Engineer: The target is a winged helix-turn-helix DNA-binding protein from Streptosporangiaceae: MTSDGDHPGRHSWTFLSNHAHVLACLDRDPDATMREVAAQVGITLRGVQAIVADLAREGYVHVERQGRRNHYTVLRDRPLRHPLERHASVGGLLGALRPEQAAHRADVG

The starting nanobody, numbered sequentially along its chain, is: EVQLVESGGGLVQAGGSLRLSCVASGISVSDSALAWYRQPPGNERDWVATISRKVPLYADSVKGRFTVSRDNAKNTLYLQMNSLEPEDTATYYCWDEINLIWGQGTLVTVSS

Structure prediction before any mutation:
Amino acid sequence: MTSDGDHPGRHSWTFLSNHAHVLACLDRDPDATMREVAAQVGITLRGVQAIVADLAREGYVHVERQGRRNHYTVLRDRPLRHPLERHASVGGLLGALRPEQAAHRADVG
Amino acid sequence: EVQLVESGGGLVQAGGSLRLSCVASGISVSDSALAWYRQPPGNERDWVATISRKVPLYADSVKGRFTVSRDNAKNTLYLQMNSLEPEDTATYYCWDEINLIWGQGTLVTVSS
């Protein structure tokens, strides 16, 4: 017998922060628009813009203007921020999130 | 609100040096990701260098010759350009990677 109350928070939490989700989106598609990223992550456009500002400010993403669109470079060699994570790199994290076939792509910016 | 104003451009001989300035208002340079781009005559704007809170990044073509830095007290971004070559001739622009705002540019001409 199913109860809606038996699964509190399963849809309301994830293992990774939205900063990590945005990084994954931009690493996969460096030419994505902020609206596309917002749709994929499931947050507002303002939320994505705030996250991208955080990432750019701290040197995790380089934002380059190419014509009418931005191009994003994820700085994969940068260490993660939390003391529990600081020995891992952004590239290591994102590699763990990719399908195994995609993990062999040599994409350095 | 956010404004970037470049200055320091001019005519310089090949092998010479020049320091460009970008004075910011409406933001703090210490809490931003700011970049230099350049547009050679008749060409597209090319990325030159970016500085965030962390280590600055440089295009391969300028590594070792150009240095980006900032002065938080003056709210100013700098581009020190050494060993200039005629190929460095361009209008140089300041770019805010967060607010997506361009400055008006400053012209650098490197003569042989």
């Amino acid at each position: 017998m199913t109860s809606d109350g038996d699964h509190p928070g399963r849809h309301s939490w994830t293992f990774l922060s939205n900063h990590a989700h945005v990084l994954a989106c931009l690493d996969r598609d460096p030419d994505a628009t902020m609206r596309e990223v917002a749709a994929q992550v499931g947050i507002t456009l303002r939320g994505v813009q705030a996250i991208v500002a955080d990432l750019a400010r701290e040197g995790y993403v380089h934002v380059e203007r190419q014509g009418r669109r931005n191009h994003y470079t994820v700085l994969r060699d940068r260490p993660l921020r939390h003391p529990l994570e600081r020995h891992a790199s952004v590239g290591g994290l994102l590699g763990a999130l990719r399908p195994e076939q995609a993990a062999h792509r040599a994409d350095v910016g | 609100e956010v404004q970037l104003v470049e200055s320091g451009g001019g005519l310089v001989q090949a092998g010479g040096s020049l320091r460009l300035s970008c004075v910011a208002s409406g933001i703090s340079v210490s809490d931003s990701a700011l970049a230099w781009y350049r547009q050679p005559p008749g060409n597209e704007r090319d990325w030159v260098a970016t500085i965030s809170r962390k280590v600055p990044l440089y295009a391969d073509s300028v590594k070792g010759r150009f240095t980006v830095s900032r002065d938080n007290a003056k709210n100013t971004l700098y581009l020190q350009m050494n060993s200039l070559e005629p190929e460095d001739t361009a209008t140089y622009y300041c770019w805010d990677e967060i607010n997506l705002i361009w400055g008006q540019g400053t012209l650098v001409t490197v003569s042989s």

Analyst: All structures and binding effects here are computed predictions, with no experimental measurements behind them.

Engineer: If you try K54Y+I98V in the binder, what do you anticipate for binding?

Analyst: A predicted improvement, so this becomes the baseline. In CDR2, K54 lies against the target's R78, positive beside positive. Tyrosine keeps that contact and adds target L75. In CDR3, valine touches target A53 and R57 just as isoleucine does, while the binder's D31 loses some contact with R57. Relief of charge repulsion is a plausible reason, though neither substitution is tested alone.

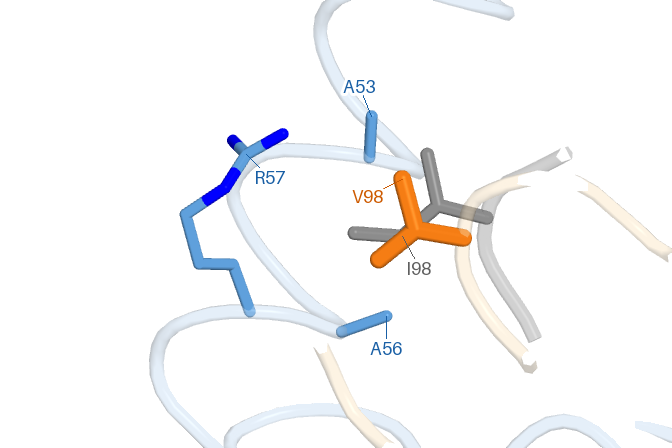
I98V beside target A53, A56 and R57, with the old side chain gray, the new one orange and target residues blue. Dashes in these pictures mark polar contacts in a single prediction; only those that persist from model to model count as bonds in the text.

Engineer: Suppose someone swaps in R53L. Is that an upgrade?

Analyst: No, a large predicted downgrade, with no reliable placement on the target. The binder's R53, in CDR2, shares a backbone hydrogen bond with target R57 and a salt bridge with E58. Leucine removes a positive charge near R57 but offers E58 no polar partner, which probably matters more.

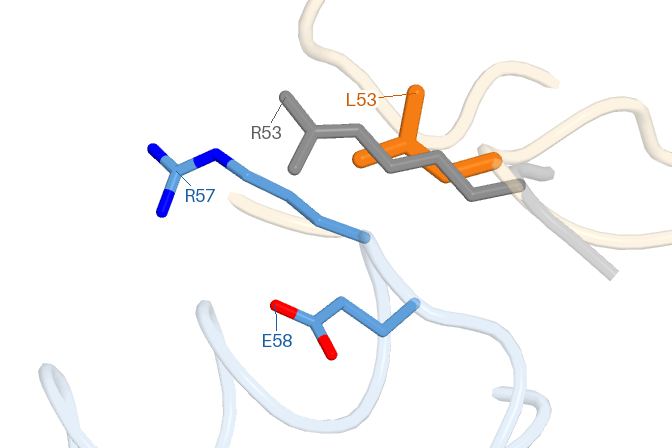
R53L with target R57 and E58.

Engineer: How does Y54L+V98P change binding?

Analyst: It is predicted to erode binding badly, leaving the binding mode uncertain. Leucine replaces the ring lying against target L75 and R78, and proline may distort CDR3 where valine meets target A53 and R57. Either could be responsible.

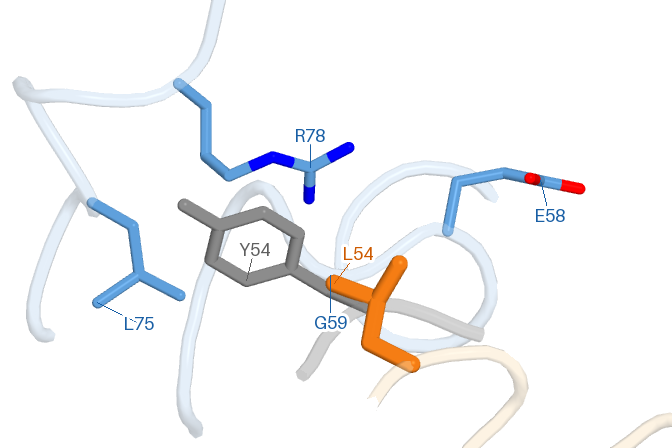
Y54L with target E58, G59, L75 and R78.

Engineer: How does Y54R+E97M fare against the baseline?

Analyst: Far worse in the prediction, and no trustworthy complex emerges. Arginine puts a positive charge back near target R78. Methionine cannot reproduce the hydrogen bonds that E97, in CDR3, makes to target H62 and the V63 backbone. This mutant doesn't separate the two effects.

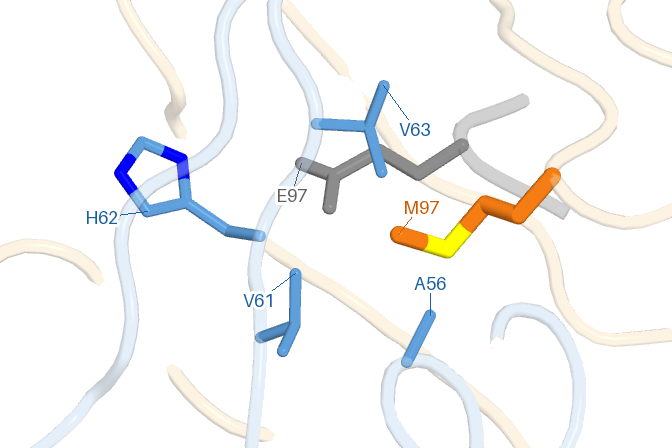
E97M with target A56, V61, H62 and V63.

Engineer: With E97A, does the binder hold on any differently?

Analyst: Yes, it is predicted to hold on far better, and alanine joins the baseline. Glutamate's hydrogen bonds disappear, and alanine only grazes target V63. Meanwhile the binder's L57 gains contact with target H62 and its W95 with V63, although Y37 loses target E64 and V98 loses target R57. I infer that a small side chain lets the surfaces settle together and avoids the cost of burying a charge.

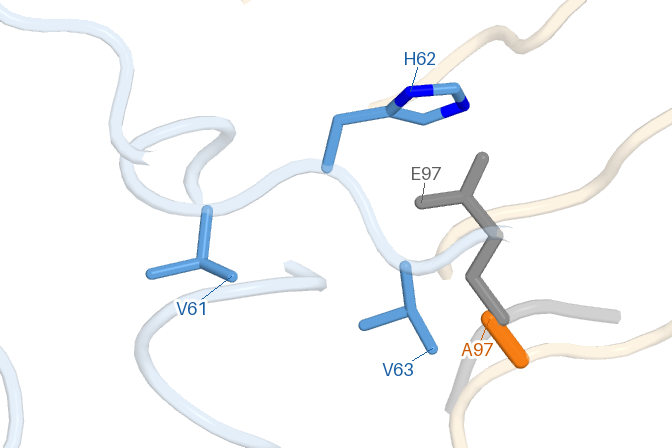
E97A with target V61, H62 and V63.

Engineer: Is binding gained or reduced with L57N+V98I?

Analyst: Sharply reduced, by prediction, with no dependable docking. The binder's L57, in CDR2, rests against target H62 and L75, a surface that polar asparagine may suit poorly. Isoleucine adds bulk beside target A53, but the starting design accommodates it, so it isn't clearly at fault.

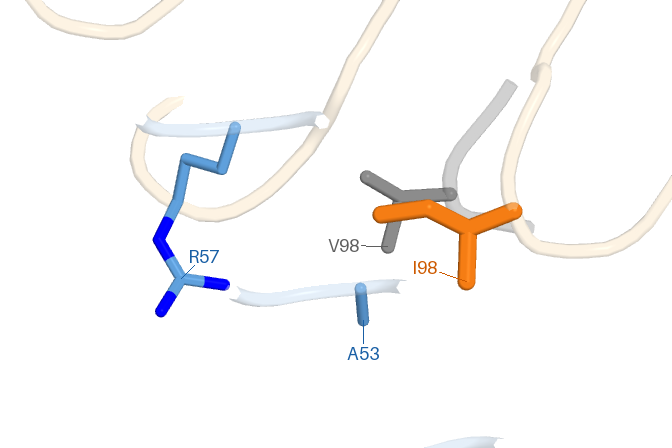
V98I with target A53 and R57.

Engineer: What do you expect from S52A+Y54N?

Analyst: A steep predicted decline, and the binder's position becomes unclear. S52, in CDR2, skims the target from A56 through G59, where its helix ends. Alanine removes that serine's hydroxyl, while asparagine gives up the broad ring that now meets target G59 and R78. Both losses could contribute.

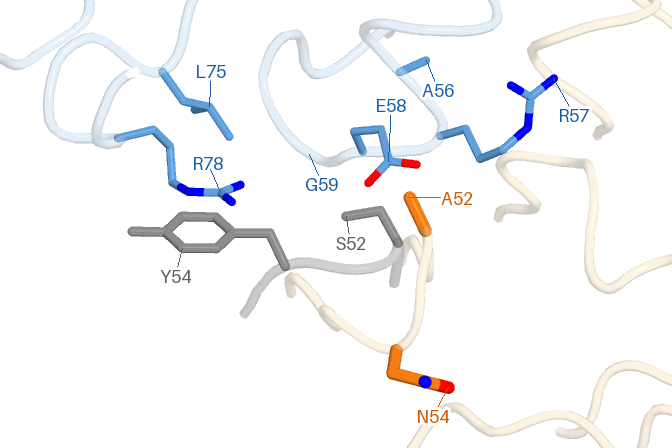
S52A+Y54N with target A56, R57, E58, G59, L75 and R78.

Engineer: Would S52W+Y54E be an upgrade?

Analyst: No, a major downgrade in the model, without a credible bound arrangement. Glutamate could in principle pair with target R78, but it sacrifices the tyrosine ring. Tryptophan probably needs much more room than serine has beside the helix end.

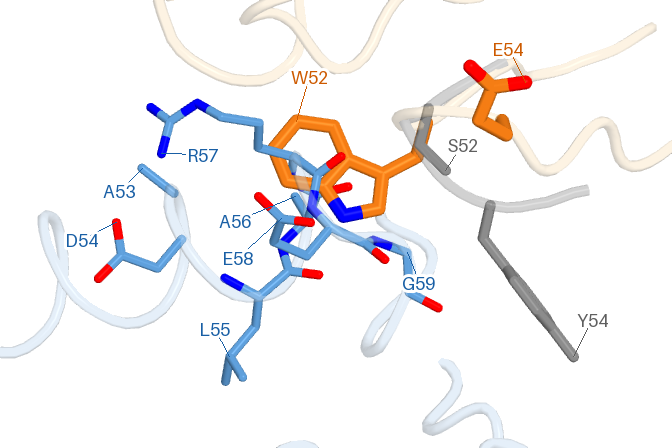
S52W+Y54E laid onto the earlier design's pose, with target residues A53 through G59.

Engineer: What does Y54R+L57F do to binding?

Analyst: It erodes predicted binding severely, and the placement is unreliable. Arginine again brings like charge toward target R78. Phenylalanine stays hydrophobic, but is larger and flatter than the leucine beside target H62 and L75. Repulsion and poor fit are both possible.

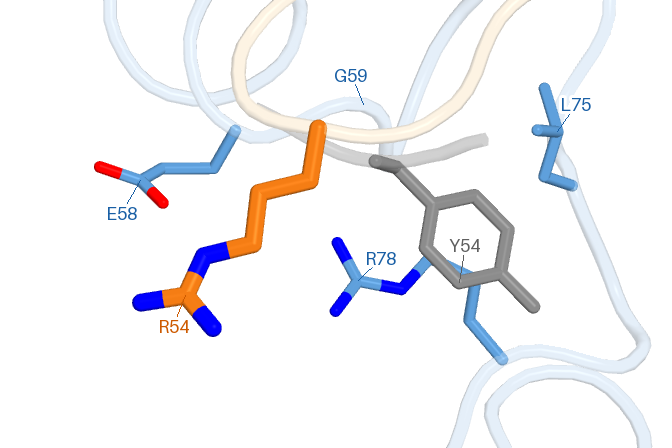
Y54R laid onto the earlier design's pose, with target E58, G59, L75 and R78.

Engineer: How does A33Y+L57H compare with the baseline?

Analyst: It is predicted to fare much worse, with no convincing complex. A33, in CDR1, meets target A56, and such close contact between alanines probably leaves little room for tyrosine. Histidine also makes the binder's contact with target H62 and L75 more polar.

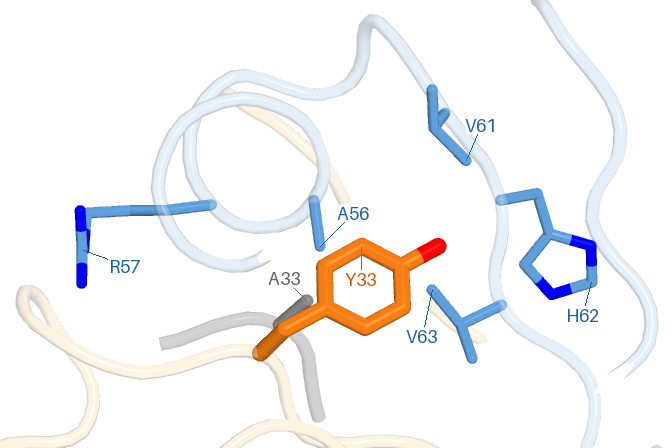
A33Y laid onto the earlier design's pose, with target A56, R57, V61, H62 and V63.

Engineer: If we swap in A97L, does the hold change?

Analyst: Yes, the modelled hold weakens greatly, and the binder cannot be placed with confidence. Alanine's light touch on target V63 might suggest space to fill, yet branched leucine is apparently a poor fit. Glutamate does dock from this position, perhaps because its hydrogen bonds partly repay its bulk.

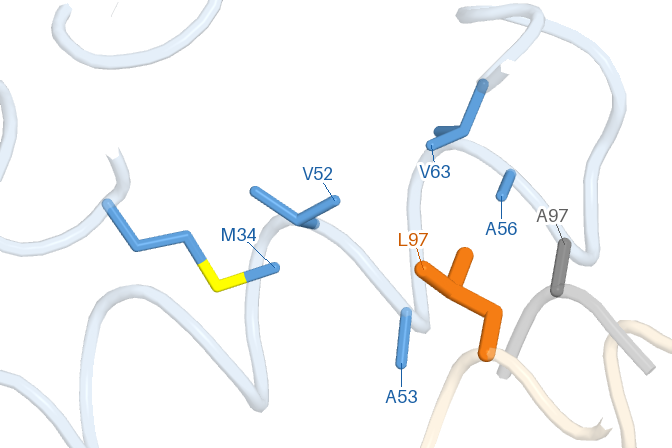
A97L with target M34, V52, A53, A56 and V63.

Engineer: Does S32N+W95Y gain or reduce binding?

Analyst: It greatly reduces predicted binding and leaves the docking unresolved. W95, in CDR3, spans target V63 and R65, which tyrosine's smaller ring may cover less well. Asparagine also enlarges a CDR1 serine that only brushes target R57, so the cause is ambiguous.

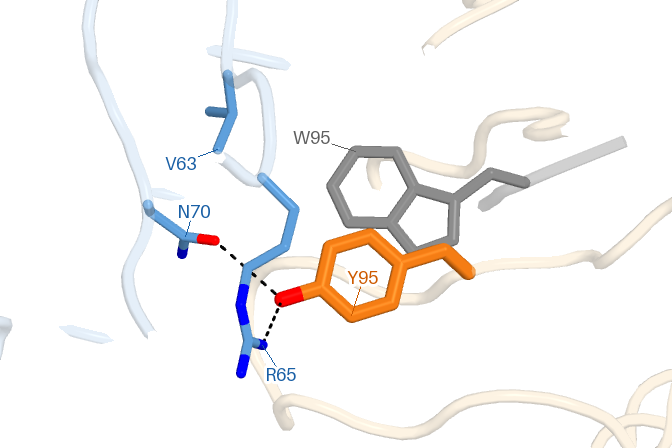
W95Y with target V63, R65 and N70.

Engineer: What outcome do you anticipate for T50D+S52Y?

Analyst: A large predicted decline, with no settled binding mode. T50, in CDR2, touches target H62 and hydrogen-bonds to it. Aspartate changes that geometry and adds a charge, while tyrosine may crowd the target's helix end.

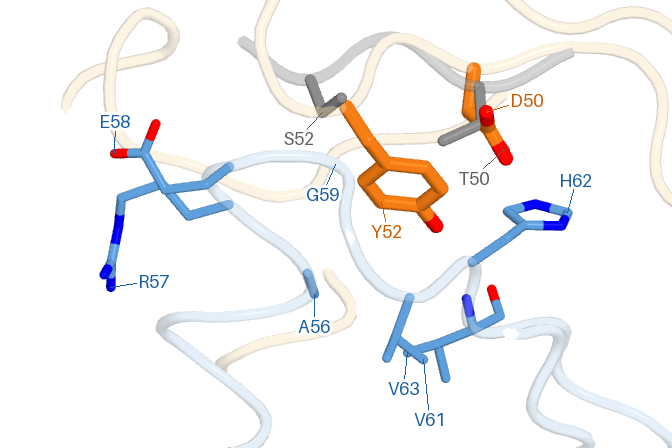
T50D+S52Y laid onto the earlier design's pose, with target A56 through G59 and V61 through V63.

Engineer: Suppose we use S52T. Is that an upgrade?

Analyst: No, a predicted downgrade. Threonine makes firmer contact with target G59 than serine does, but the binder's Y54 loses its own contact with G59. With the hydroxyl retained, this suggests that even an extra methyl disturbs the neighbouring fit.

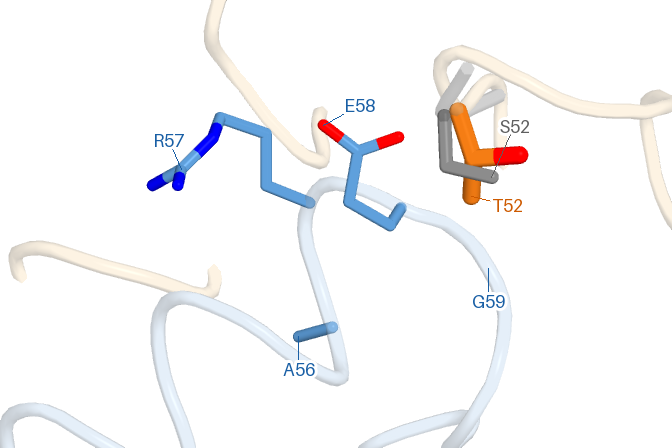
S52T with target A56, R57, E58 and G59.

Engineer: How does R53N+L100F affect binding?

Analyst: It boosts predicted binding, and both substitutions enter the baseline. Asparagine keeps the backbone hydrogen bond to target R57, replaces the E58 salt bridge with a hydrogen bond, and removes the like charge near R57. Unlike leucine there, it still gives E58 a polar partner. In CDR3, L100 scarcely reaches target N70, whereas phenylalanine settles against hydrophobic M34. Either substitution, or both, may supply the gain.

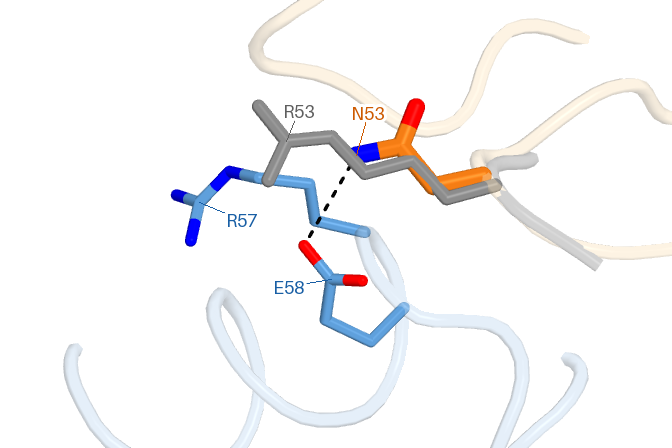
R53N with target R57 and E58.

Engineer: How does S52A+N53R fare?

Analyst: Far worse, by prediction. Arginine restores the salt bridge with target E58 and keeps the backbone bond to R57, but otherwise loses contact with R57. Alanine only skims the helix end, no longer reaching E58, and the binder's Y54 loses target L75. These shifts don't fully explain so large a drop.

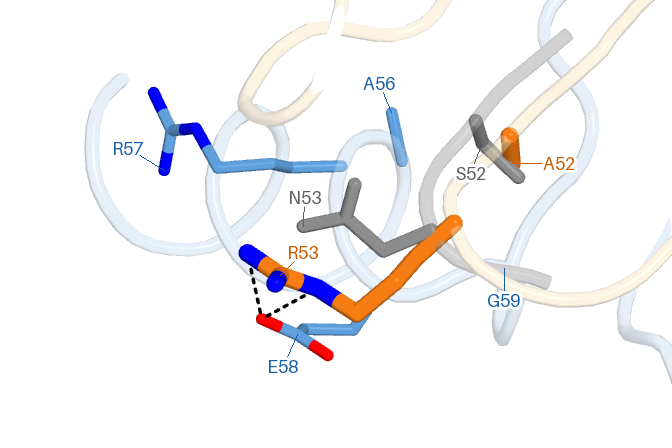
S52A+N53R with target A56, R57, E58 and G59.

Engineer: Does the binder hold on differently with Y54T+W95Q?

Analyst: Yes, it is expected to lose much of its hold, and its placement is doubtful. Y54 covers target G59, L75 and R78, while W95 covers V63 and R65. Smaller polar side chains probably cannot replace those broad aromatic surfaces.

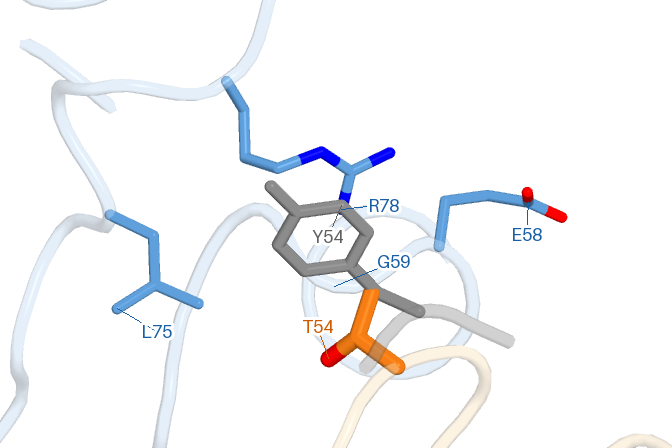
Y54T with target E58, G59, L75 and R78.

Engineer: Is binding gained or reduced with S52N+Y54R?

Analyst: Heavily reduced in the prediction. Arginine touches target R78, like charge against like, and gives up tyrosine's contacts with G59 and L75. Asparagine makes only glancing contact with the helix end, and the binder's framework W47 loses its hydrogen bond to target H62. Repulsion fits every Y54R mutant, though each carries another substitution.

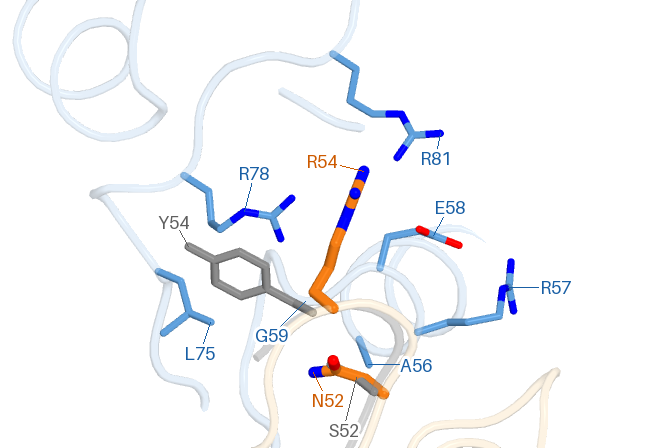
S52N+Y54R with target A56 through G59, L75, R78 and R81.

Engineer: What do you anticipate from D31E?

Analyst: Essentially no predicted change, so the baseline keeps aspartate. D31, in CDR1, hydrogen-bonds through its backbone to target R57, whereas glutamate only brushes that residue. The bond seems to contribute little.

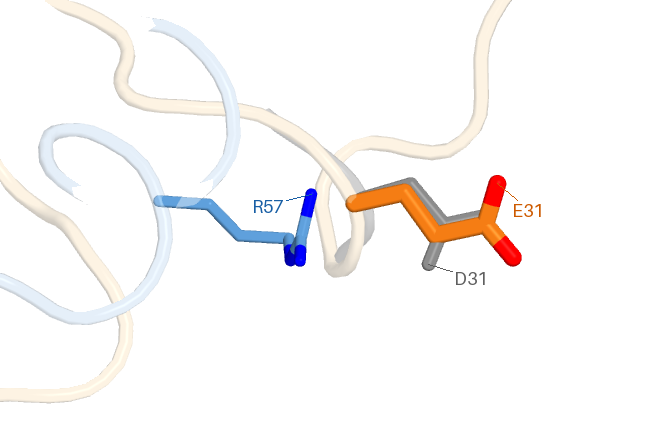
D31E with target R57.

Engineer: Which design comes out best overall?

Analyst: The one carrying R53N+K54Y+E97A+I98V+L100F. It is predicted to bind far better than the start, with a confidently modelled interface. Its sequence is: EVQLVESGGGLVQAGGSLRLSCVASGISVSDSALAWYRQPPGNERDWVATISNYVPLYADSVKGRFTVSRDNAKNTLYLQMNSLEPEDTATYYCWDAVNFIWGQGTLVTVSS

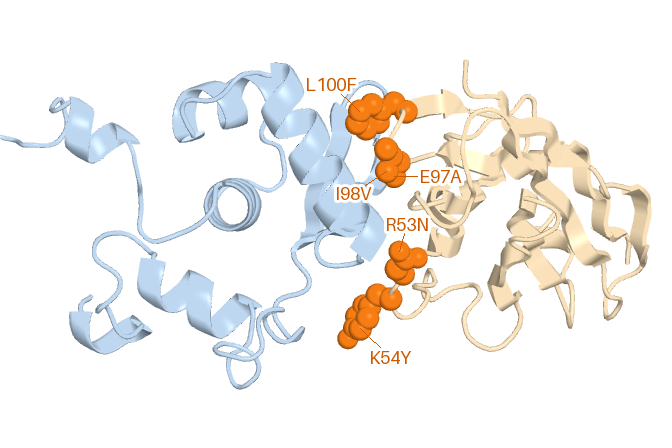
The whole final complex, with the target pale blue, the binder pale orange and side chains that differ from the start as orange spheres.

Engineer: What does this target want from a binder?

Analyst: The predictions favor small side chains close to its helix end and adjoining strand, with aromatics around them. The clearest evidence is for alanine at binder position 97, facing target V63, and serine over threonine at 52, beside G59. Binder A33 and V98 fit this pattern against target A56 and A53.

Binder position 53 appears to need a polar partner for target E58, with neutral asparagine in the best design. Aromatic Y54 covers target G59, L75 and R78, W95 covers V63 and R65, and F100 reaches M34, though the evidence for each comes from paired substitutions.

Along the target strand, binder W47 and T50 hydrogen-bond to H62, with hydrophobic L57 alongside, while Y37 bonds to the R65 backbone and W102 lies against that arginine. Those framework aromatics are never varied, so their importance is inferred from contacts alone.

The predictions argue against extra bulk at binder positions 52 and 97, leucine at 53 and, less directly, positive charge facing target R78 or a large ring at 33. They favor a close overall fit, even at the price of individual hydrogen bonds.